# Side-chain substitutions in a minibinder against a zinc-ribbon protein

The target was a zinc-ribbon domain-containing protein from Ferrithrix thermotolerans.

Target sequence: MPNCHTCALPVPNSANVCSYCGVGLDGSGQYRVSKDGDKFTLSAGGVVVAVATPKEEVFQLKRPGALASENYLVPVDGSANPSVAILNRALDSIVQLTFEGSKSTSISATVETGLVSLRLMLRRDGEIGVHLINGDGAVVLFASQDQDSNDIGLDLLLMKPNPELLPMGYFGIIVALMQYALK

Starting binder sequence: GDEEFKELAKRHLEDFKADEDFDVSGLKDMNEEDLDNLVDGLLEFAKSDAWDNEEAFKDVLREYGISVETEEEKDNLVLMFILFKRAASKLLGR

Predicted starting complex, target first:
């Protein structure tokens, strides 16, 4: 019985959607990243699936209740533009983000299937909207800010995700956006 | 330089020592002289050929009475190593 890529709970092979968190087994669907104090939480269908905890400017990215991090979000020094990296447990950089001003962020991810180029585009209207666009020009993630100011967060719609970036790659990208670009 | 590295390393260690949620065996018991000795050892290690080896970093910490047993302590040691490498790269050119 395979595990859901998003919440890690076991699901039947015949299912197209996880019965626990409501996202597709390919990881597509609705998520939320919220900030409570200095911590970030990724959830789907009201189920917490990951937590980012800051320690000394580094974020430890963990499953709920896990004692060990799956990933780390680390600032990268020495760039003309602010940059961050997402590291795996072997401390290899699997995602690099470079903020290129107020409208876009260049993202490159190194996965087993090769190099993935992504671009975050910010829209400036009455509500903050964010598109994550792949190399083919398709939107793979749409994010918008909840107007309720007491619960700081972004509502996410993930479309045709790269399975090698689920869920920590996408979670870390949004944490970096909220921490370094959407101040 | 060397002094900037020592200042940053000591600040990180003091912050971790004060953090109730940061568990690494031996750190909470260190006095100021112990911390200064550790910082000097870390500077020497940062200049060595083994500076980017996690097991060697762990051995240096062990020489100063810092050890890890639990999964949480091991994760915290990895965080210490990330910060050490960042400081060495930024301030010592490693």
């Amino acid at each position: 019985m395979p595990n859901c890529h998003t919440c890690a709970l076991p699901v039947p092979n015949s299912a197209n959607v996880c019965s626990y968190c409501g996202v597709g087994l390919d990881g597509s669907g609705q998520y939320r990243v919220s900030k409570d104090g200095d911590k970030f939480t990724l959830s789907a269908g009201g189920v917490v699936v990951a937590v980012a905890t800051p320690k000394e400017e580094v974020f430890q990215l963990k499953r709920p209740g896990a004692l060990a991090s799956e990933n780390y979000l680390v600032p990268v020094d020495g760039s003309a533009n602010p940059s961050v990296a997402i590291l795996n447990r072997a401390l290899d950089s699997i995602v690099q983000l470079t903020f290129e001003g107020s409208k876009s962020t260049s993202i490159s991810a190194t996965v087993e299937t090769g190099l993935v180029s992504l671009r975050l585009m910010l829209r400036r209207d009455g509500e903050i909207g964010v598109h994550l666009i792949n190399g083919d020009g398709a939107v793979v993630l749409f994010a918008s800010q909840d107007q309720d100011s007491n619960d700081i967060g972004l509502d996410l719609l993930l479309m045709k995700p790269n399975p090698e970036l689920l869920p920590m790659g996408y979670f870390g990208i949004i944490v970096a956006l909220m921490q370094y670009a959407l101040k | 330089g060397d002094e900037e590295f020592k200042e940053l390393a000591k600040r990180h260690l003091e912050d971790f020592k004060a953090d109730e949620d940061f568990d690494v065996s031996g750190l909470k018991d260190m006095n100021e002289e112990d911390l200064d000795n550790l910082v000097d050892g870390l500077l020497e290690f940062a200049k060595s050929d083994a500076w980017d080896n996690e097991e060697a970093f762990k051995d240096v910490l062990r020489e100063y009475g810092i050890s890890v047993e639990t999964e949480e302590e091991k994760d915290n040691l990895v965080l210490m190593f990330i910060l050490f490498k960042r400081a060495a790269s930024k301030l010592l050119g490693r």

All structures and outcomes described here were predicted computationally, and none was measured experimentally.

(1) Carrying glutamate 72 to isoleucine and isoleucine 82 to phenylalanine, both in helix 4, the first candidate was predicted to bind far worse than the starting design, which remained the template. The binder's Glu72 had only grazed target Leu67, whereas its Ile82 had packed against target Tyr72, Val74 and Leu91. The candidate could not be placed reliably on the target. A rigid aromatic ring may have crowded that hydrophobic patch, although the paired substitutions left this uncertain.

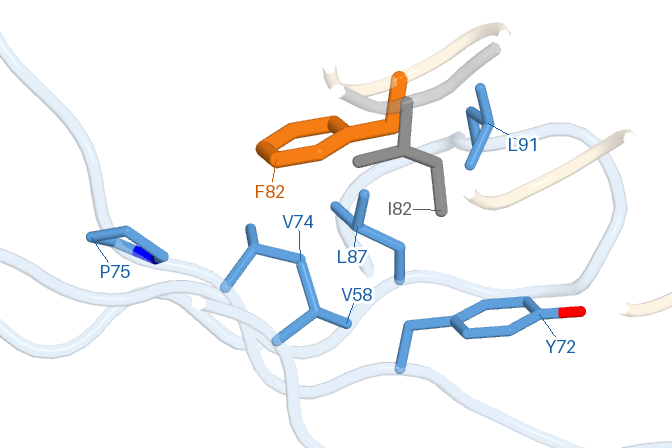
Isoleucine 82 to phenylalanine, with the old side chain gray, the new one orange and target residues, including Tyr72, Val74 and Leu91, blue. Throughout, dashed lines are the polar contacts of just the one model drawn; the text follows the consensus of the predictions, so the two can differ.

(2) Glutamate 72 to valine with arginine 86 to proline pushed predicted binding sharply downward, and the candidate was discarded. In helix 4 of the template, Arg86 had formed salt bridges with target Glu57 and Asp77, packed against target Pro75 and hydrogen-bonded to its backbone. No dependable bound structure emerged. Proline lacks a backbone amide hydrogen and tends to distort helices, making it a likelier cause than the peripheral valine.

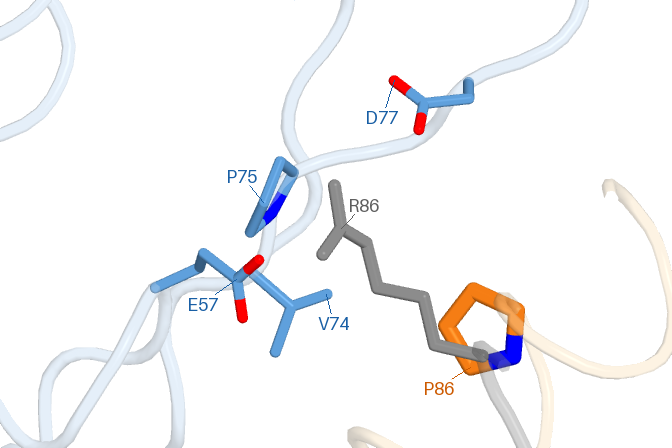
Arginine 86 to proline, beside target Glu57, Pro75 and Asp77.

(3) Once aspartate 75 was changed to glutamate, the modeled interaction was strengthened, and this candidate became the template. In helix 4, Asp75 had hydrogen-bonded to target Gln60, Ser69 and Tyr72 and to the Ser69 backbone, while resting against Ala68 and Ser69. Glutamate kept these contacts, added packing on Tyr72 and formed a salt bridge with target Arg89. The gain plausibly came from pairing the carboxylate with a positive charge without sacrificing its hydrogen bonds.

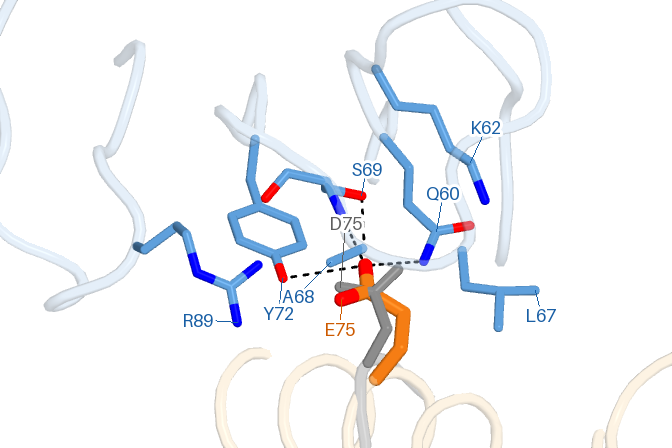
Aspartate 75 to glutamate, among target Gln60, Ser69, Tyr72 and Arg89.

(4) With aspartate 21 to glutamate and leucine 83 to lysine, predicted affinity came out behind that of the template, and neither was kept. In a binder loop, Glu21 gained a backbone hydrogen bond to target Lys55. In helix 4, Lys83 preserved leucine's packing on target Glu56, hydrogen-bonded to its backbone and formed a salt bridge with Glu57. However, the binder's His12 lost its hydrogen bond to Glu56, its Asp15 lost packing there, and its Asp19 came close to that like charge. These disturbances may have outweighed the new polar contacts.

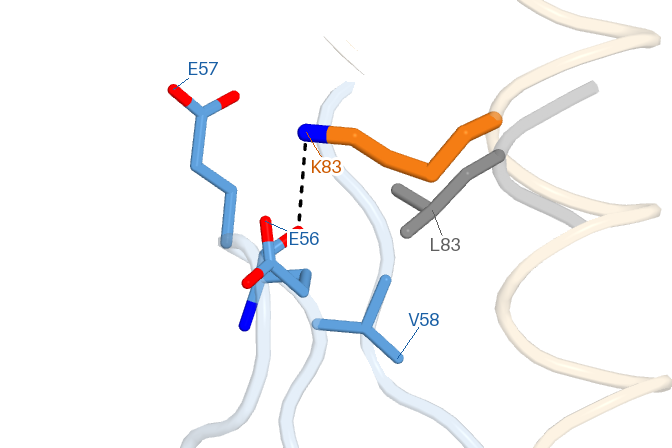
Leucine 83 to lysine, next to target Glu56, Glu57 and Val58.

(5) Modeling suggested that, upon changing glutamate 75 back to aspartate and valine 78 to leucine, the binder gained affinity, and both substitutions entered the template. Asp75 gave up packing on target Tyr72 but retained the hydrogen bonds and the Arg89 salt bridge, so that bridge did not require glutamate's length. About a turn along helix 4, valine had touched only Tyr72, whereas Leu78 also reached target Arg89 and Leu91. The binder's Leu83 and Arg86 picked up packing as well. Broader nonpolar coverage by leucine, which also suits helices, was a reasonable explanation.

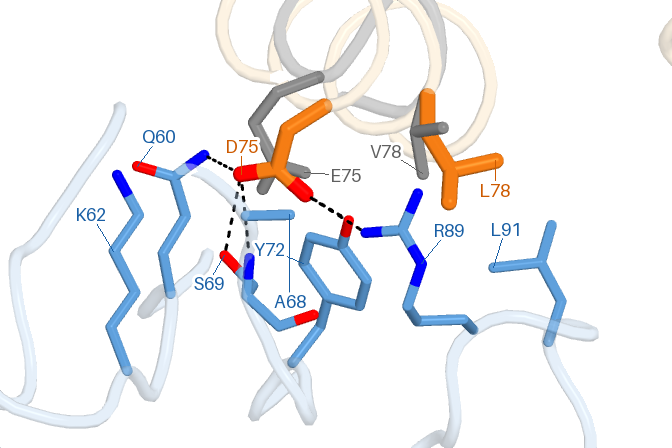
Glutamate 75 to aspartate and valine 78 to leucine, with target Gln60, Tyr72, Arg89 and Leu91.

(6) Carrying leucine 83 to arginine and arginine 86 to lysine, the binder was expected to bind much more weakly than the template, which was retained. Its Leu83 had lain against target Glu56, Glu57 and Val58, and its Arg86 had bridged to Glu57 and Asp77. The candidate yielded no trustworthy complex. As in candidate 4, a charge at position 83 may have suited the neighborhood of Val58 poorly despite the nearby acids, but the lysine could also have contributed.

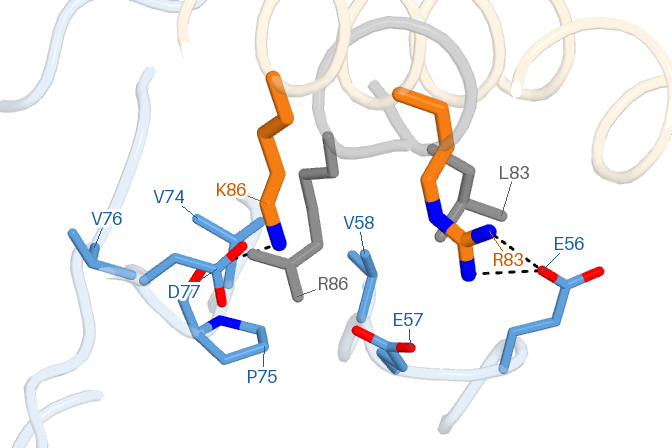
Leucine 83 to arginine and arginine 86 to lysine, near target Glu56, Glu57, Val58 and Asp77.

(7) Glutamate 71 to leucine with isoleucine 82 to valine drove computed binding steeply downward, leaving the template unchanged. Leu71, in helix 4, packed on target Ala68, which glutamate had hardly touched. Val82 kept contact with target Leu91 but lost Tyr72 and Val74, and the binder's Arg86 also lost Val74. Removing a methyl group probably left the hydrophobic patch underfilled, although an effect of position 71 could not be excluded.

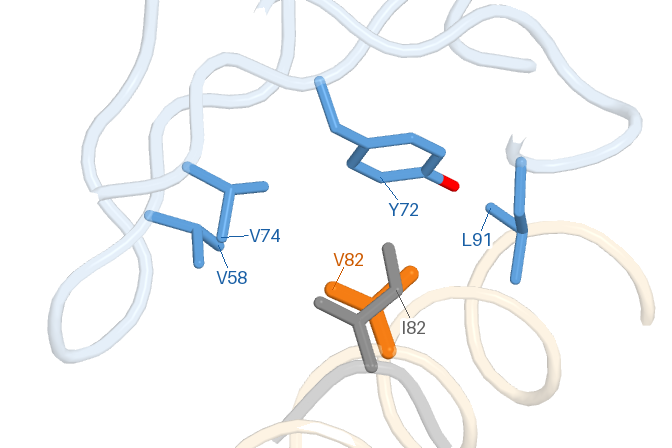
Isoleucine 82 to valine, facing target Val58, Tyr72, Val74 and Leu91.

(8) When lysine 90 was replaced by histidine, the predicted interaction was undermined, and the substitution was dropped. Late in helix 4, Lys90 had made only glancing contact with target Asp77, whereas histidine packed against it. The contacts did not explain the loss, though a largely neutral histidine would offer less electrostatic attraction to this acidic loop.

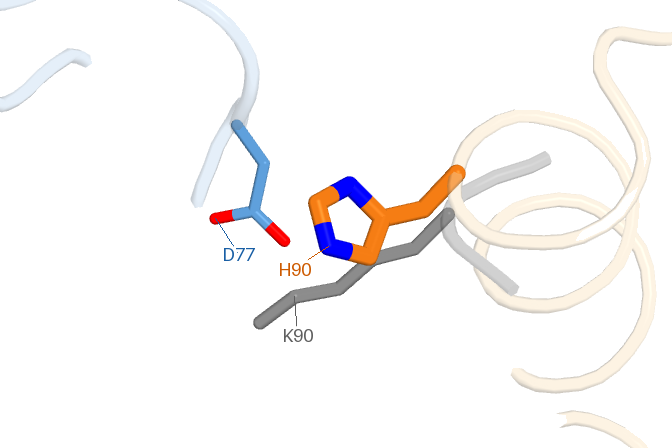
Lysine 90 to histidine, beside target Asp77.

(9) For leucine 78 to serine with leucine 83 to phenylalanine, modeled affinity fell far behind that of the template, and the candidate was set aside. The binder's Leu78 had covered target Tyr72, Arg89 and Leu91, while its Leu83 had met Glu56, Glu57 and Val58. The binding arrangement became uncertain. Small, polar serine could have uncovered a hydrophobic surface, and phenylalanine could have been too bulky, but the effects were not separable.

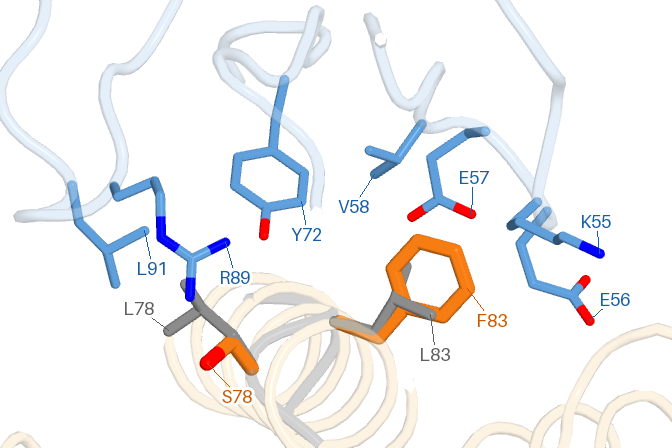
Leucine 78 to serine and leucine 83 to phenylalanine, overlaid on the template's pose near target Glu56, Val58, Tyr72 and Leu91.

(10) Modeling indicated that, with aspartate 15 to asparagine and leucine 79 to valine, the binder gained affinity, and both were carried forward. In helix 1, Asp15 had pressed a negative charge against target Glu56, whereas neutral Asn15 hydrogen-bonded to it. In helix 4, Val79 kept target Val58 and exchanged leucine's contact with Lys55 for Gln60 and Tyr72. The binder's Phe16 and Phe22 now packed on Lys55, although some packing on target Glu57 and Arg89 was lost. Relief of repulsion and a closer fit could each have helped.

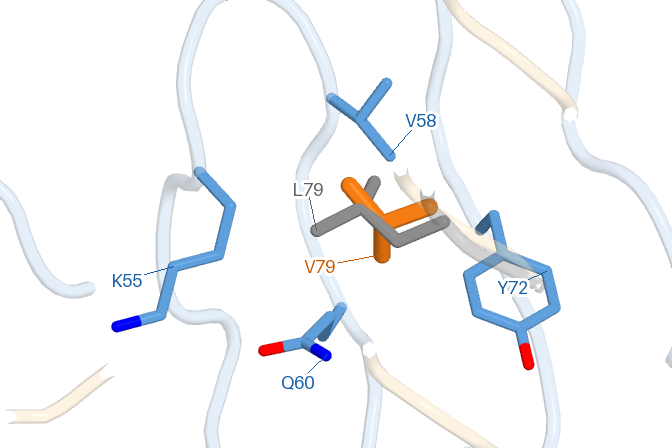
Leucine 79 to valine, with target Lys55, Val58, Gln60 and Tyr72.

(11) Carrying arginine 86 to leucine and lysine 90 to arginine, the candidate was predicted to bind much like the template, which stayed in place. Leu86 still packed on target Pro75 but lost arginine's packing and salt bridge with Asp77. Arg90 formed a salt bridge with target Glu57. Either the new bridge compensated for the old, or neither contributed much.

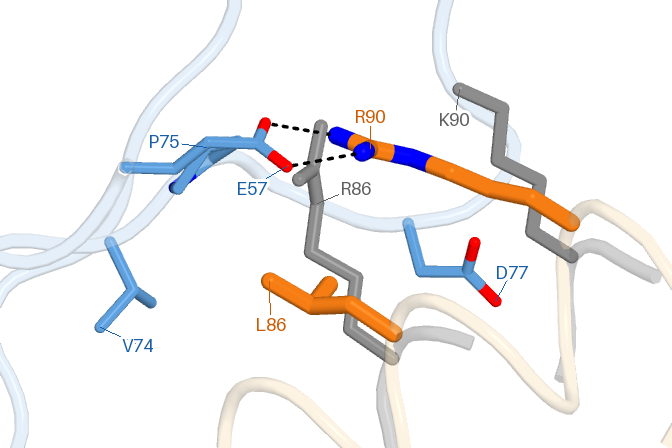
Arginine 86 to leucine and lysine 90 to arginine, near target Glu57, Pro75 and Asp77.

(12) Leucine 78 to glutamine with valine 79 to proline moved expected binding downward, and neither was adopted. Gln78 retained packing on target Tyr72 and Leu91 and hydrogen-bonded to the Arg89 backbone. Pro79 kept target Val58 and Gln60 but traded Tyr72 for Lys55. Despite new backbone hydrogen bonds elsewhere, the binder's Asp19 lost its salt bridge to Lys55. A polar amide on the hydrophobic face, a proline within helix 4, or both may have been responsible.

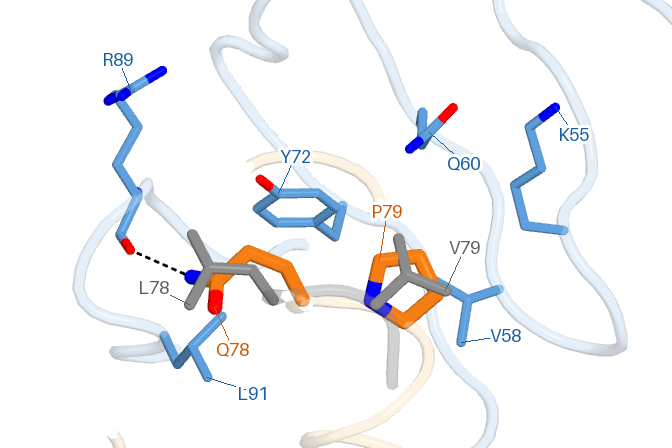
Leucine 78 to glutamine and valine 79 to proline, with target Lys55, Val58, Gln60, Tyr72 and Leu91.

(13) Once valine 79 to threonine and phenylalanine 81 to tyrosine were made, the computed interaction was preserved, and the template was not replaced. Thr79 still packed on target Val58 but lost Tyr72, and it hydrogen-bonded to Gln60 while the binder's Asp75 ceased to do so. Tyr81, also in helix 4, packed on target Leu91 as phenylalanine had. Both substitutions roughly conserved shape, which probably accounted for the tolerance.

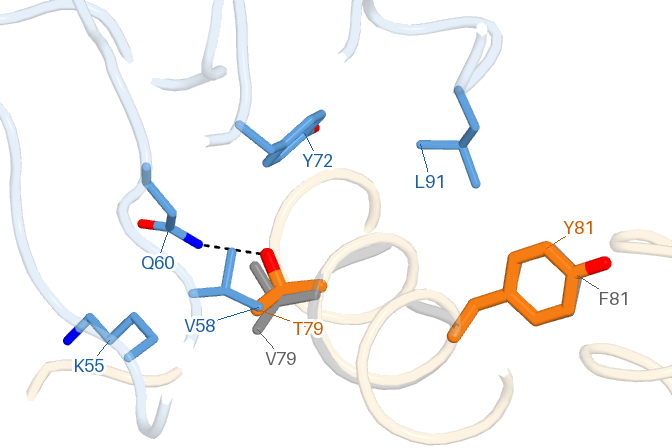
Valine 79 to threonine and phenylalanine 81 to tyrosine, beside target Val58, Gln60, Tyr72 and Leu91.

(14) With leucine 78 to valine and leucine 91 to tyrosine, predicted affinity came out about even with the template, which was kept. Val78 retained target Tyr72 but no longer reached the target's Leu91. The binder's own position 91, at the end of helix 4, made no consistent target contact with either side chain, while its Asp21 gained a backbone hydrogen bond to target Lys55. Leucine's apparent advantage in candidate 5 thus seemed to depend on the surrounding sequence.

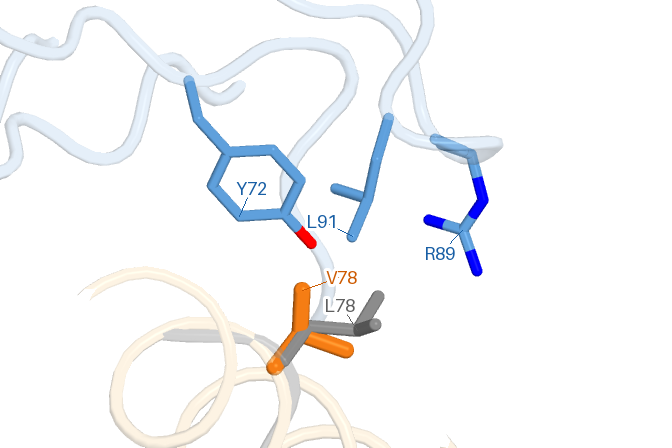
Leucine 78 to valine, near target Tyr72, Arg89 and Leu91.

(15) Modeling suggested that, upon changing arginine 86 to leucine alone, the binder retained its affinity, and the template stood. Leucine again packed on target Pro75 and gave up Asp77, this time without Arg90 to compensate. The salt bridge therefore appeared dispensable in this template, which supported helix distortion as the explanation for candidate 2.

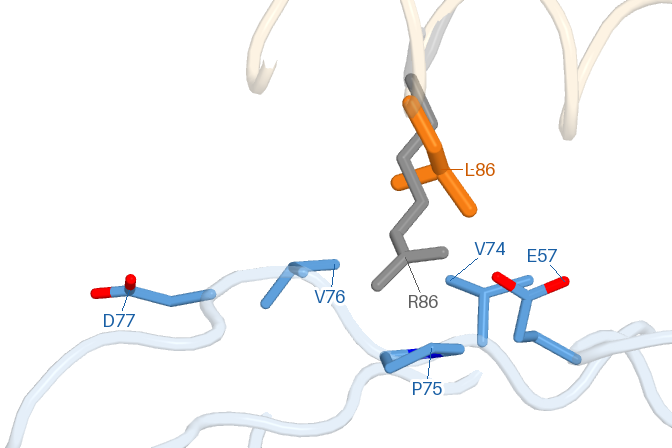
Arginine 86 to leucine, beside target Pro75 and Asp77.

(16) Carrying phenylalanine 16 to leucine and glutamate 72 to isoleucine, the binder was predicted to bind about as well as the template, and neither was taken up. In helix 1, Leu16 kept target Glu56 but lost Lys55, while the binder's Ile72 and Glu71 packed on target Leu67. These changes may have offset each other or mattered little. The tolerance of Ile72, albeit in a later template, pointed to Phe82 as the likelier problem in candidate 1.

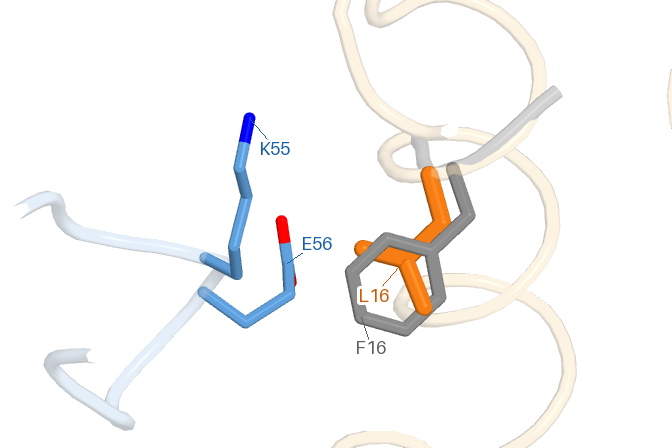
Phenylalanine 16 to leucine, with target Lys55 and Glu56.

(17) Aspartate 75 to valine with isoleucine 82 to tryptophan pushed modeled binding far downward, and the candidate was rejected. The binder's Asp75 had engaged target Gln60, Ser69, Tyr72 and Arg89, and its Ile82 had nestled among Val58, Tyr72, Val74, Leu87 and Leu91. No reliable complex was obtained. Valine could not supply the polar bonds and tryptophan was probably too large, so either might have sufficed.

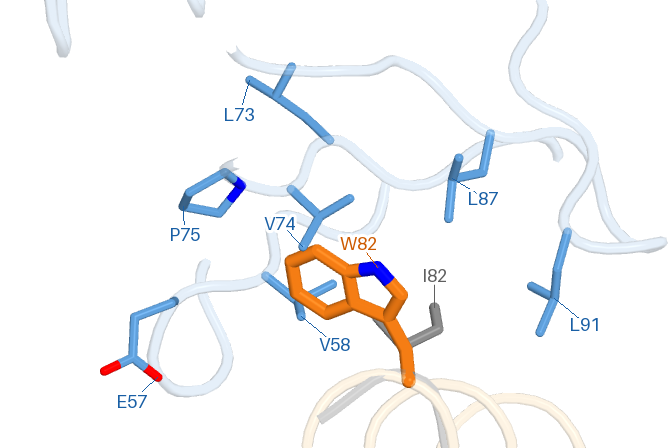
Isoleucine 82 to tryptophan, overlaid on the template's pose among target Val58, Val74, Leu87 and Leu91.

The best design overall was candidate 10, which combined aspartate 15 to asparagine, valine 78 to leucine and leucine 79 to valine. It was predicted to bind far better than the starting design, with a confidently modeled interface.

Final binder sequence: GDEEFKELAKRHLENFKADEDFDVSGLKDMNEEDLDNLVDGLLEFAKSDAWDNEEAFKDVLREYGISVETEEEKDNLLVMFILFKRAASKLLGR

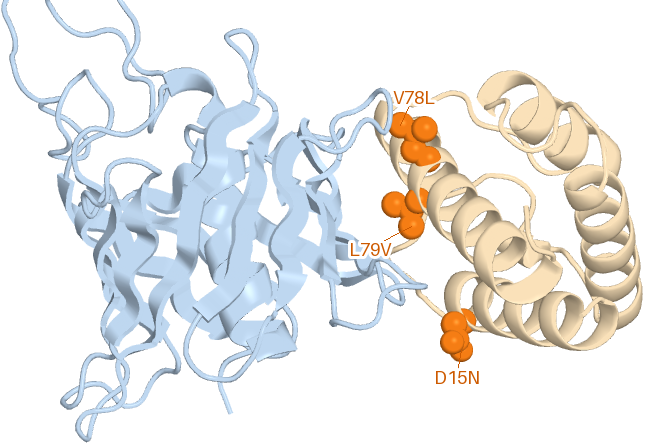
The final complex, with the target pale blue, the binder pale orange and the side chains that differ from the start as orange spheres.

The predictions favored a binder whose helix 4 laid closely fitting aliphatic side chains on the target's strands. Isoleucine was preferred at binder position 82, amid target Val58, Tyr72, Val74, Leu87 and Leu91, since every candidate with a smaller or aromatic residue there fared far worse, though always alongside another substitution. Around it, the binder was suited by leucine or valine at 78, valine or threonine at 79, an aromatic ring at 81 and leucine at 83.

Among polar contacts, the predictions favored a carboxylate at binder position 75, facing target Gln60, Ser69, Tyr72 and Arg89. Target Glu56 was well matched by hydrogen bonds from the binder's His12 and Asn15, and target Lys55 by the charge of the binder's Asp19 and packing from its Phe16 and Phe22. Binder position 86 accepted arginine or leucine against target Pro75. Features to avoid, mostly inferred from paired substitutions, were proline within helix 4, polar residues at 78, charged or aromatic residues at 83, histidine at 90 and an acidic side chain against target Glu56.